Minibinder mutants against Fowlpox virus Holliday junction resolvase

Target, Fowlpox virus Holliday junction resolvase: MIICSVDIGIKNPAYAIFNYDNTSNTIKLIAIEKSDWTKNWERSVARDLTRYNPDVVILEKQGFKSPNSKIIYFIKGFFYNSNTKVIVRNPTFKGGSYRNRKKQSIDVFIQKISEYTDYKNDILNKYTKLDDIADSFNLGLSYMESLLKKCKISKD

Starting binder: QLSPDQIHERMLDIMARSGASREGKQLFFRYLRRVQRAPNLDEAEAVLRQFERDMDALVPREAAEAQQ

Backbone model:
Amino acid sequence: MIICSVDIGIKNPAYAIFNYDNTSNTIKLIAIEKSDWTKNWERSVARDLTRYNPDVVILEKQGFKSPNSKIIYFIKGFFYNSNTKVIVRNPTFKGGSYRNRKKQSIDVFIQKISEYTDYKNDILNKYTKLDDIADSFNLGLSYMESLLKKCKISKD
Amino acid sequence: QLSPDQIHERMLDIMARSGASREGKQLFFRYLRRVQRAPNLDEAEAVLRQFERDMDALVPREAAEAQQ
Repeated sequence: MIICSVDIGIKNPAYAIFNYDNTSNTIKLIAIEKSDWTKNWERSVARDLTRYNPDVVILEKQGFKSPNSKIIYFIKGFFYNSNTKVIVRNPTFKGGSYRNRKKQSIDVFIQKISEYTDYKNDILNKYTKLDDIADSFNLGLSYMESLLKKCKISKD
Repeated sequence: QLSPDQIHERMLDIMARSGASREGKQLFFRYLRRVQRAPNLDEAEAVLRQFERDMDALVPREAAEAQQ
């Protein structure tokens, strides 16, 4: 199962691509990238989110008046009646200040990424600012961890 | 010869010819899967050309007649 988790933004969107094997319950990070949606943002969103033909697209819930709400609405409409499911989740990190949540996201990303890829140093060296890719990574990992919890509960 | 990224970009441009209609998107997702399953770039490009033909058959002819 291919999962695409998205940190939404116009200038600095990011997405993480995972392979979740539900037979072995293994998680692999296939790709993690920053993008730029300032030019023809609907086409750019469609390009980025169809590149790996995901089974699931994970988005973070936005506030009612968020400027990102149009992007969520577009993504939901774009994948409507496709084989790709769009799932909106609550934020991964709660409480504290915005800066503290961003620091926590980066710290967790750096701590955990080696479990899912051999290319940690290449990824960390490619980007000066890690907050967007860390947010996309943690959003996807949180979803897959919720799937693993459901699997454990169903066992006798 | 087109790269995998160029093939993907062309597919997006072709889908846009239908104004990203429901039918146009369904055709796009069908051919996207076929491109991914192609064993080489020559066959992926052949799939892209068939997608373009099927999309051209979907789009109304009024625009083509206006260009005459």

Structures and outcomes were computed, not measured, with each effect judged by comparing predicted interfaces.

1. The first mutant of the starting binder was M15L + E65M. Met15, in helix 1, rested against target Phe78, while loop residue Glu65 had no steady partner. Computed binding went down sharply, so the start remained the working design. No reliable pose emerged, and neither change could be blamed alone.

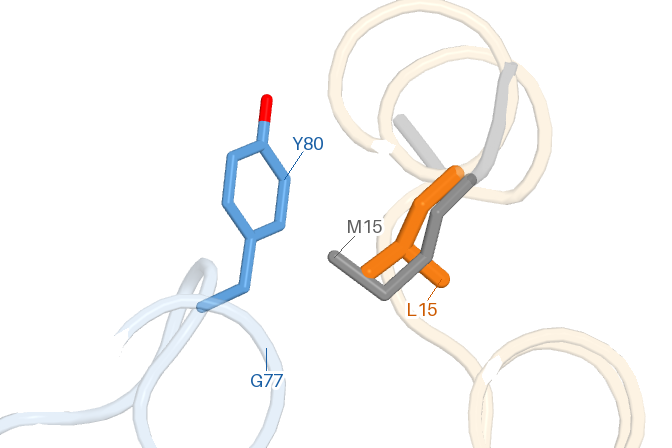
M15L near target Gly77 and Tyr80, with the old side chain gray, the new one orange and target residues blue. Each close-up shows one of several predicted models, with close polar atoms joined by dashes; some don't hold up in repeat predictions, and the text doesn't count them.

2. E9D + L12Q + K25F altered Glu9, salt-bridged to target Arg43; Leu12, lying against target Arg43, Ala46 and Arg47; and Lys25, which touched target Phe78 and hydrogen-bonded to the Gly77 backbone. The mutant was predicted to bind far worse. Its placement was uncertain; a shorter acid and a polar replacement for leucine may both have fitted poorly around Arg43.

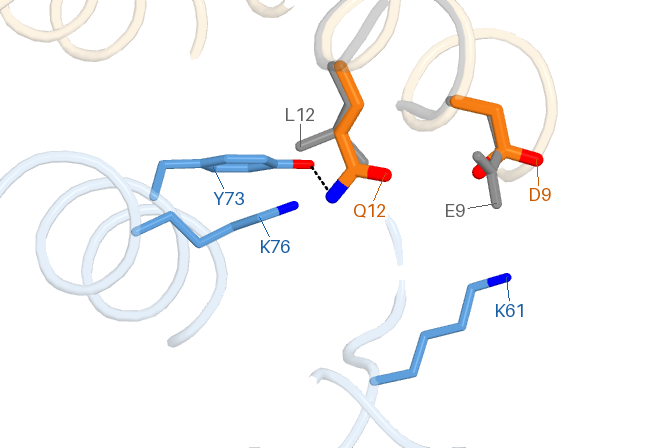
L12Q and E9D with target Lys61, Tyr73 and Lys76.

3. In M15L + F29N + M55I, Met15 had touched target Phe78, Phe29 had met target Phe78, Phe79 and Ser82, and Met55 had lacked a steady contact. The combination was predicted to be very damaging. It left no dependable pose to explain why.

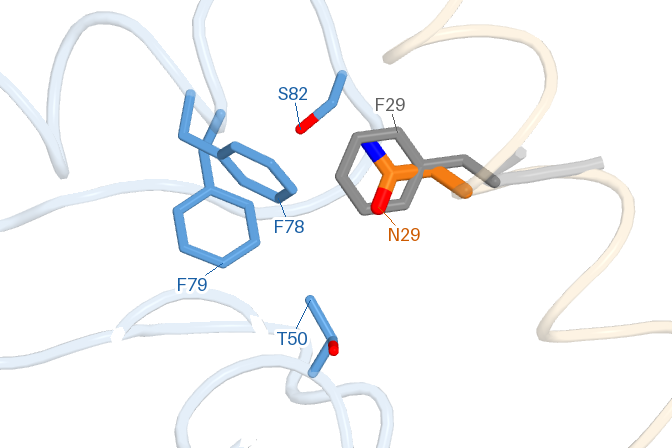
F29N with target Thr50, Phe78, Phe79 and Ser82.

4. M15F + L32D + Q36L replaced Met15 at target Phe78, Leu32 at target Thr50 and Asn53, and Gln36, hydrogen-bonded to that same asparagine. This mutant underperformed badly in silico and could not be placed confidently. Burying a charge at position 32 or removing the amide at 36 may have contributed.

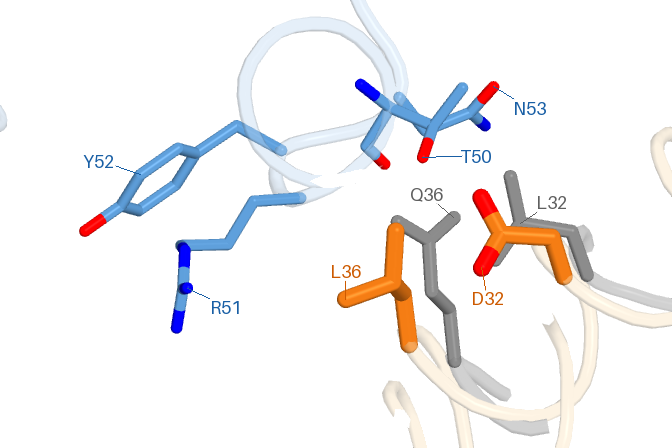
Q36L and L32D with target Thr50, Arg51, Tyr52 and Asn53.

5. K25I + D42T + M55I changed Lys25, which contacted target Gly77 and Phe78, and two helix 3 residues without steady target partners. Computed binding fell steeply. With no trustworthy pose, an interface effect could not be separated from one on the binder's fold.

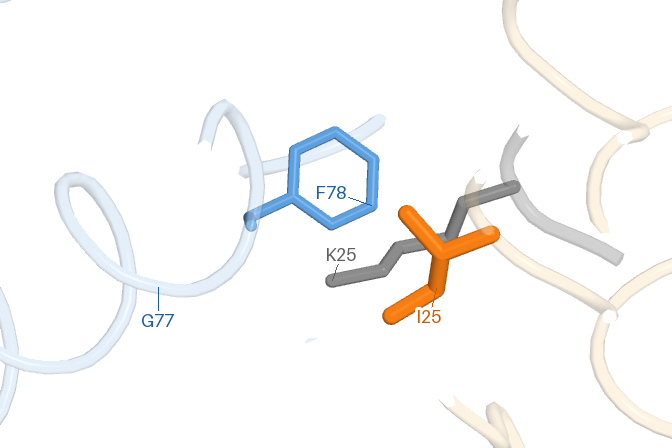
K25I with target Gly77 and Phe78.

6. R22I + F29L replaced Arg22, which grazed target Asn81, and Phe29, seated against target Phe78, Phe79 and Ser82. The pair was predicted to bind worse. The binder shifted, with Leu29 on target Phe74 and Ile22 lacking a steady contact, suggesting that these side chains did not support the original arrangement.

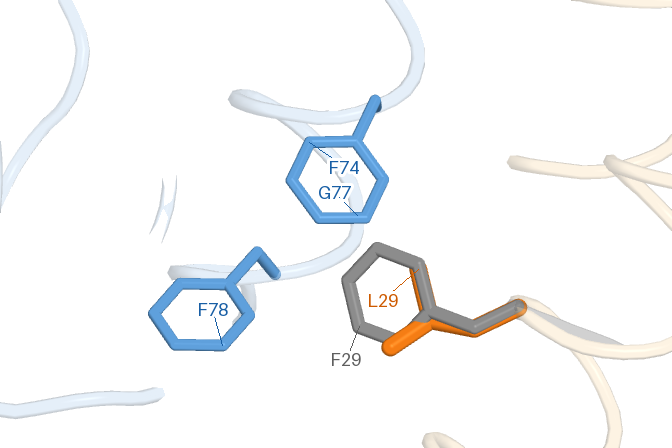
F29L with target Phe74, Gly77 and Phe78.

7. F29N + E65M paired changes to Phe29, beside target Phe78, Phe79 and Ser82, and to the unengaged Glu65. Computed binding dropped far below that of the working design, and no reliable pose remained. Both changes had appeared in earlier losses, but never alone, so the cause stayed open.

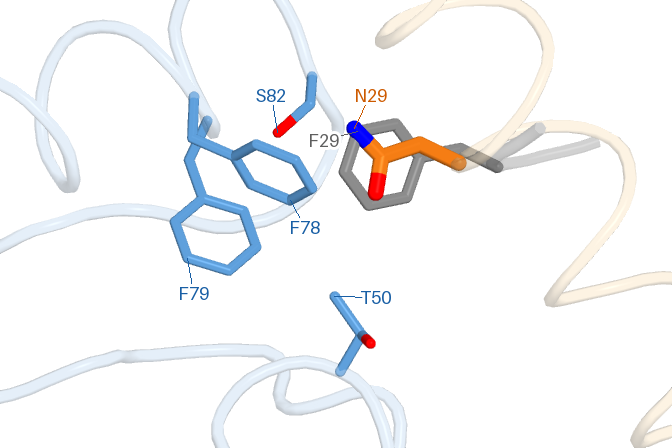
F29N alongside target Thr50, Phe78, Phe79 and Ser82.

8. D5W + E9D altered Asp5 and Glu9, salt-bridged to target Arg51 and Arg43, respectively. The changes were predicted to be highly damaging, and the pose became uncertain. Removing one acid and shortening another plausibly spoiled the charge match with these arginines.

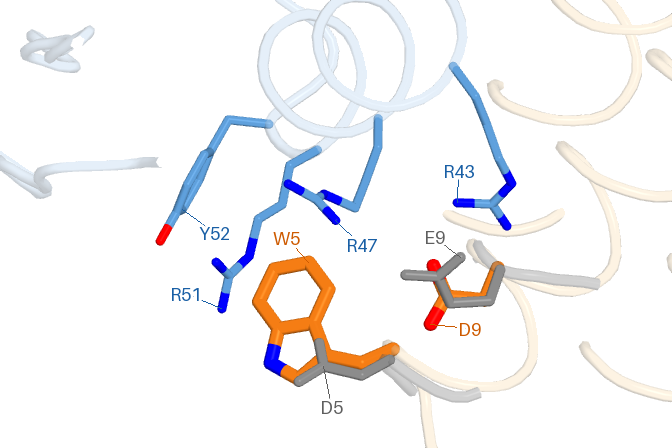
E9D and D5W with target Arg43, Arg47, Arg51 and Tyr52.

9. D5E + L12F + V47A involved Asp5, paired with target Arg51; Leu12, against target Arg43, Ala46 and Arg47; and Val47, with no steady partner. The set was predicted to be tolerated, without a gain, and was not kept. The binder moved, putting Glu5 on target Phe64 and Phe12 on target Lys76, Gly77 and Tyr80, so the tie did not show that the original site accepted these residues.

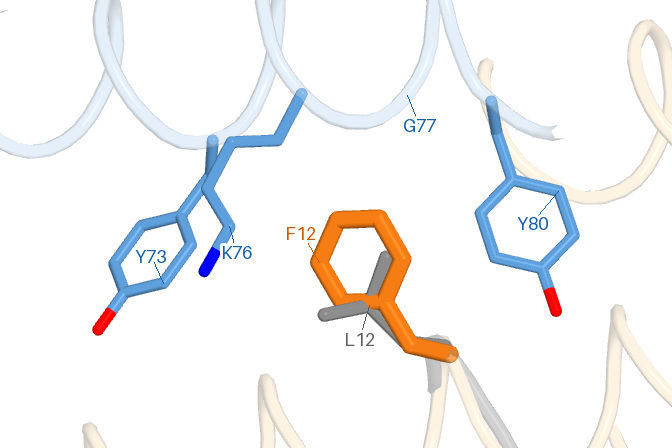
L12F with target Tyr73, Lys76, Gly77 and Tyr80.

10. L12W + D13Y + F28I changed Leu12 and Asp13, respectively packed against and salt-bridged to target Arg43, along with Phe28 on target Thr50. In silico, the mutant underperformed by a wide margin. No convincing pose was found, perhaps because of crowding and lost charge pairing near Arg43.

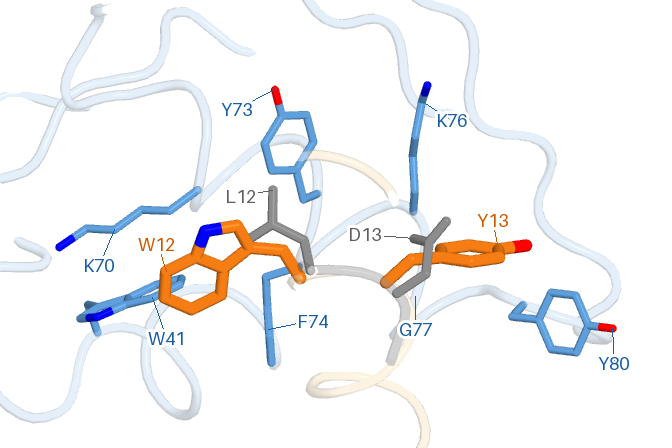
L12W and D13Y with target residues including Tyr73, Phe74 and Tyr80.

11. K25I + Q36S + E65Q replaced Lys25 at target Gly77 and Phe78, Gln36 at target Asn53, and the unengaged Glu65. Computed binding held about level, and the working design stayed. Ile25 still touched target Phe78, and Ser36 still hydrogen-bonded to Asn53. Binder Arg22 reached the target's Gly77 backbone and Tyr80, while binder Phe28 reached Phe78, possibly offsetting the lysine's lost hydrogen bond.

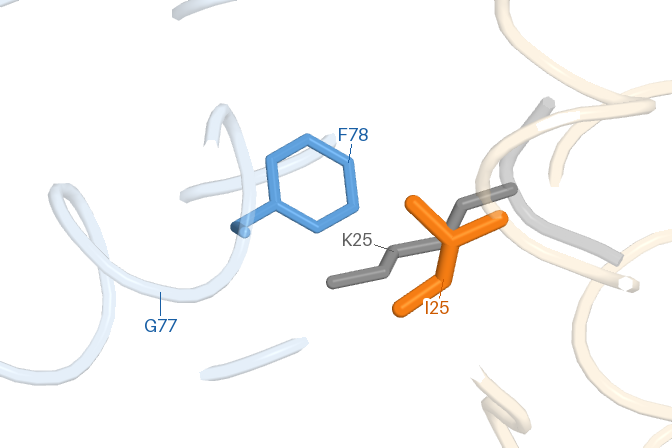
K25I alongside target Gly77 and Phe78.

12. In H8D + E9W + R33S, His8 had hydrogen-bonded to target Thr50 and leaned on Arg47 and Arg51, Glu9 had paired with target Arg43, and Arg33 had brushed target Asn53 and Asn83. Much worse binding was predicted. The pose was unreliable, possibly because two polar anchors on helix 1 were replaced together.

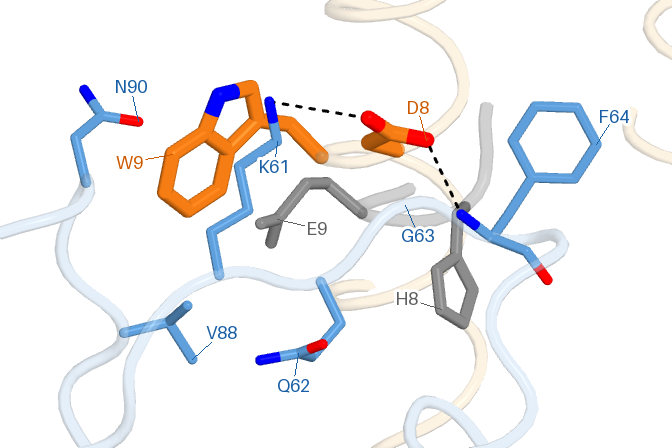
H8D and E9W with target residues including Lys61, Gln62 and Phe64.

13. F29N + Q36H changed two helix 2 residues: Phe29, against target Phe78, Phe79 and Ser82, and Gln36, bonded to target Asn53. Computed binding went up, and this became the working design. Asn29 hydrogen-bonded to the target's Phe78 backbone and touched Ser82, while His36 lay against target Tyr52 and Asn53. Binder Phe28 and Arg33 gained packing with target Phe78 and Asn83, respectively, though Lys25 lost its bond to target Gly77. An amide may suit that backbone, but the earlier F29N losses suggested that accompanying changes mattered.

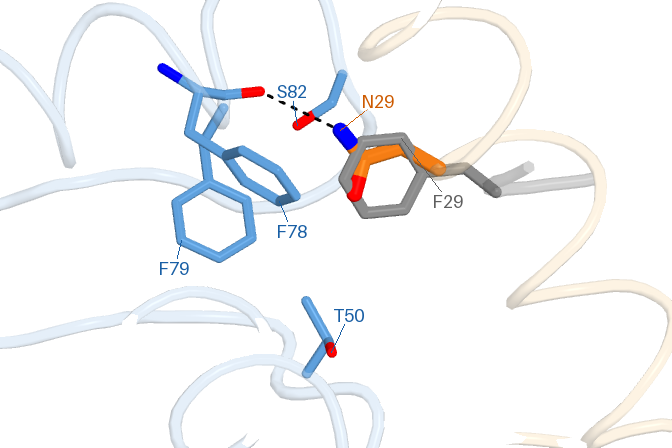
F29N beside target Thr50, Phe78, Phe79 and Ser82.

14. H8N + D13W + M15W replaced His8 at target Arg47, Thr50 and Arg51, Asp13 at target Arg43, and Met15 at target Phe78. The mutant greatly underperformed the new working design in silico. Its placement was unresolved; two tryptophans may have been too bulky for this face of helix 1.

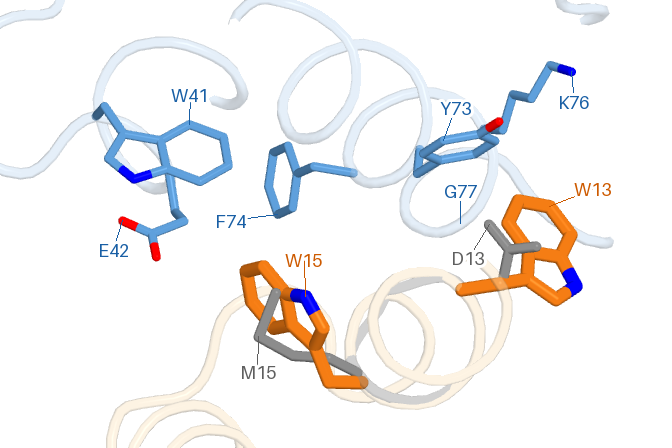
M15W and D13W with target residues including Trp41, Tyr73 and Phe74.

15. H8M + H36E exchanged His8, hydrogen-bonded to target Thr50, and His36, resting on target Tyr52 and Asn53. Computed binding went down heavily. The binder relocated, with Met8 against target Phe64 and Tyr73 and Glu36 salt-bridged to target Lys70. One or both histidines probably helped hold the previous pose.

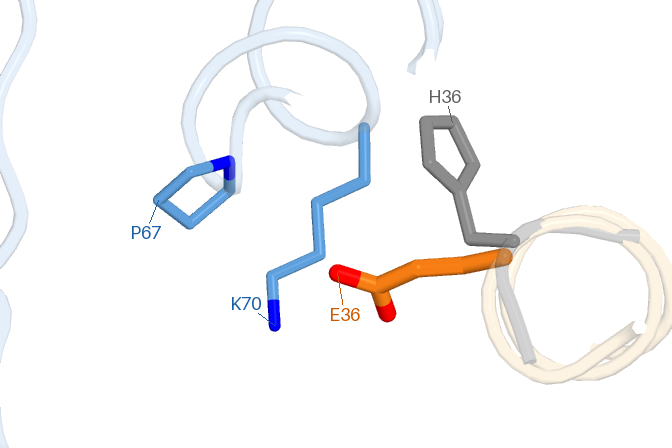
H36E with target Pro67 and Lys70.

16. K25F + N29F + H36N altered Lys25 and Asn29, both contacting target Phe78, and His36, beside target Tyr52 and Asn53. These changes were predicted to be severely damaging, leaving no credible pose. Phe29 had been accommodated in the starting binder, so its return alone seemed an insufficient explanation.

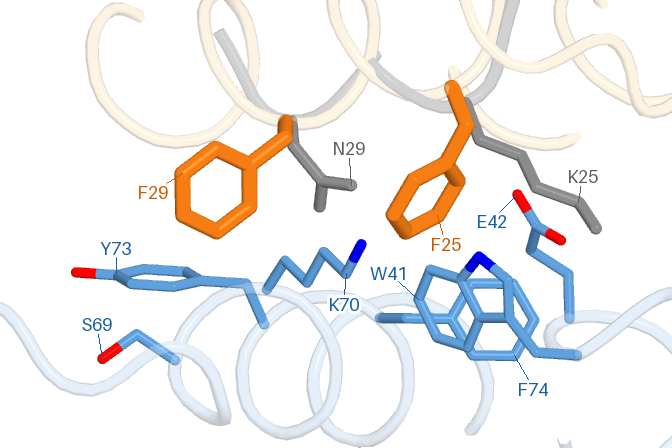
N29F and K25F with target residues including Lys70, Tyr73 and Phe74.

17. A20F + L32N + V35A changed Leu32, against target Thr50 and Asn53, plus loop residue Ala20 and helix 2 residue Val35, neither in steady contact. The mutant was predicted to bind far better and became the working design. Phe20 reached target Glu42, Arg43 and Phe74, and Asn32 hydrogen-bonded to the target's Thr50 backbone. Asn29 gained packing against target Phe78, while His36 lost target Tyr52. Both the added aromatic surface and the new hydrogen bond plausibly helped.

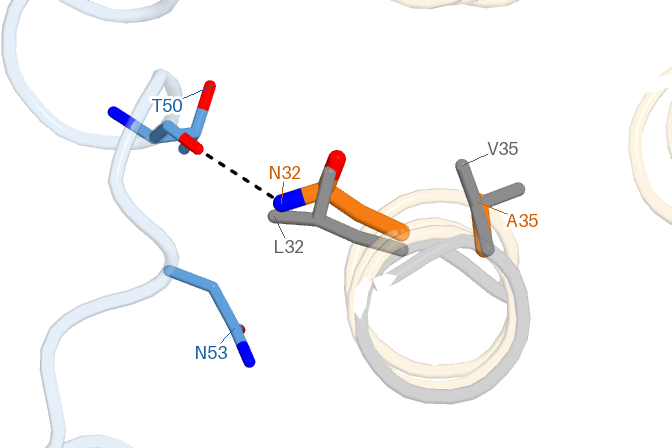
L32N and V35A with target Thr50 and Asn53.

18. Among the residues changed in I14L + M15L + A66G, only Met15 had a steady partner, target Phe78. Computed binding went up slightly, and all three changes were carried forward. Leu15 kept that contact and the other two made no steady ones, so the contacts did not explain the small gain.

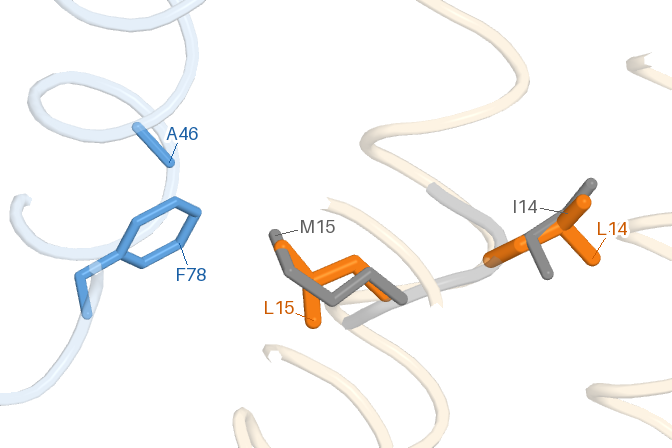
M15L and I14L with target Ala46 and Phe78.

19. F20N + R33L replaced Phe20, by then against target Glu42, Arg43, Phe74 and Phe78, and Arg33, on target Asn83. The mutant underperformed in silico and was set aside. Leu33 retained Asn83, but Asn20 only skimmed Glu42 and Phe74. Among other shifts, binder Leu12 and Asn29 lost packing against target Arg43 and Phe78, respectively. Loss of the aromatic ring seemed the likelier cause.

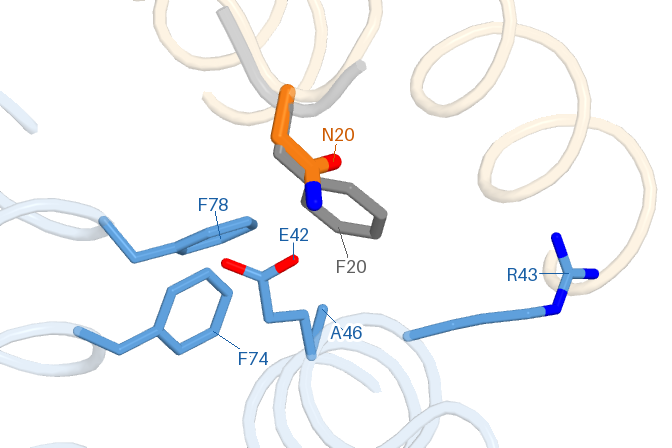
F20N with target Glu42, Arg43, Ala46, Phe74 and Phe78.

The best design was mutant 18, carrying I14L + M15L + A20F + F29N + L32N + V35A + Q36H + A66G. It was predicted to bind far better than the start, with a confidently modelled interface.

Final binder: QLSPDQIHERMLDLLARSGFSREGKQLFNRYNRRAHRAPNLDEAEAVLRQFERDMDALVPREAAEGQQ

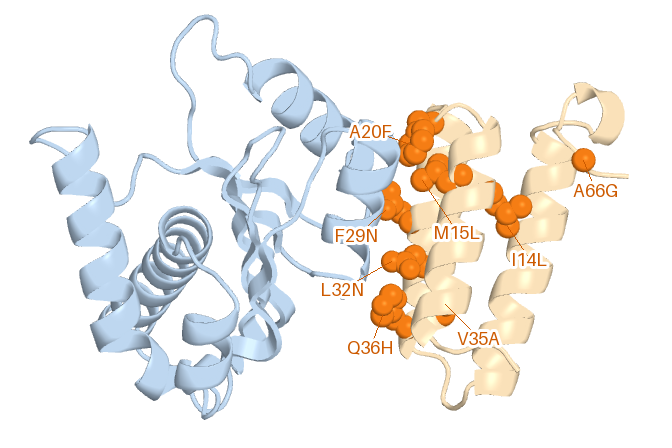
The final complex, with the target pale blue, the binder pale orange and side chains differing from the start as orange spheres.

Against the target's arginine-rich helix, the predictions favored acids on binder helix 1: Asp5 for target Arg51, and Glu9 and Asp13 for target Arg43. Between them, His8 hydrogen-bonded to target Thr50 and Leu12 supplied nonpolar packing. The target's Phe74 and Phe78 patch was best served by hydrophobic cover from binder Leu15, Phe28, the Lys25 chain and an aromatic ring at loop position 20. Farther along helix 2, the predictions favored polar side chains able to bond to target backbone: Asn29 to Phe78, Asn32 to Thr50 and, in the final model, His36 to Arg51.

The predictions argued against combinations that replaced binder His8, removed or shortened the helix 1 acids, put tryptophan on that face, placed an acid at 32 or 36, or took the ring from 20. Every mutant carried several changes, so these preferences remained inferences, and F29N and M15L each appeared in both gains and large losses.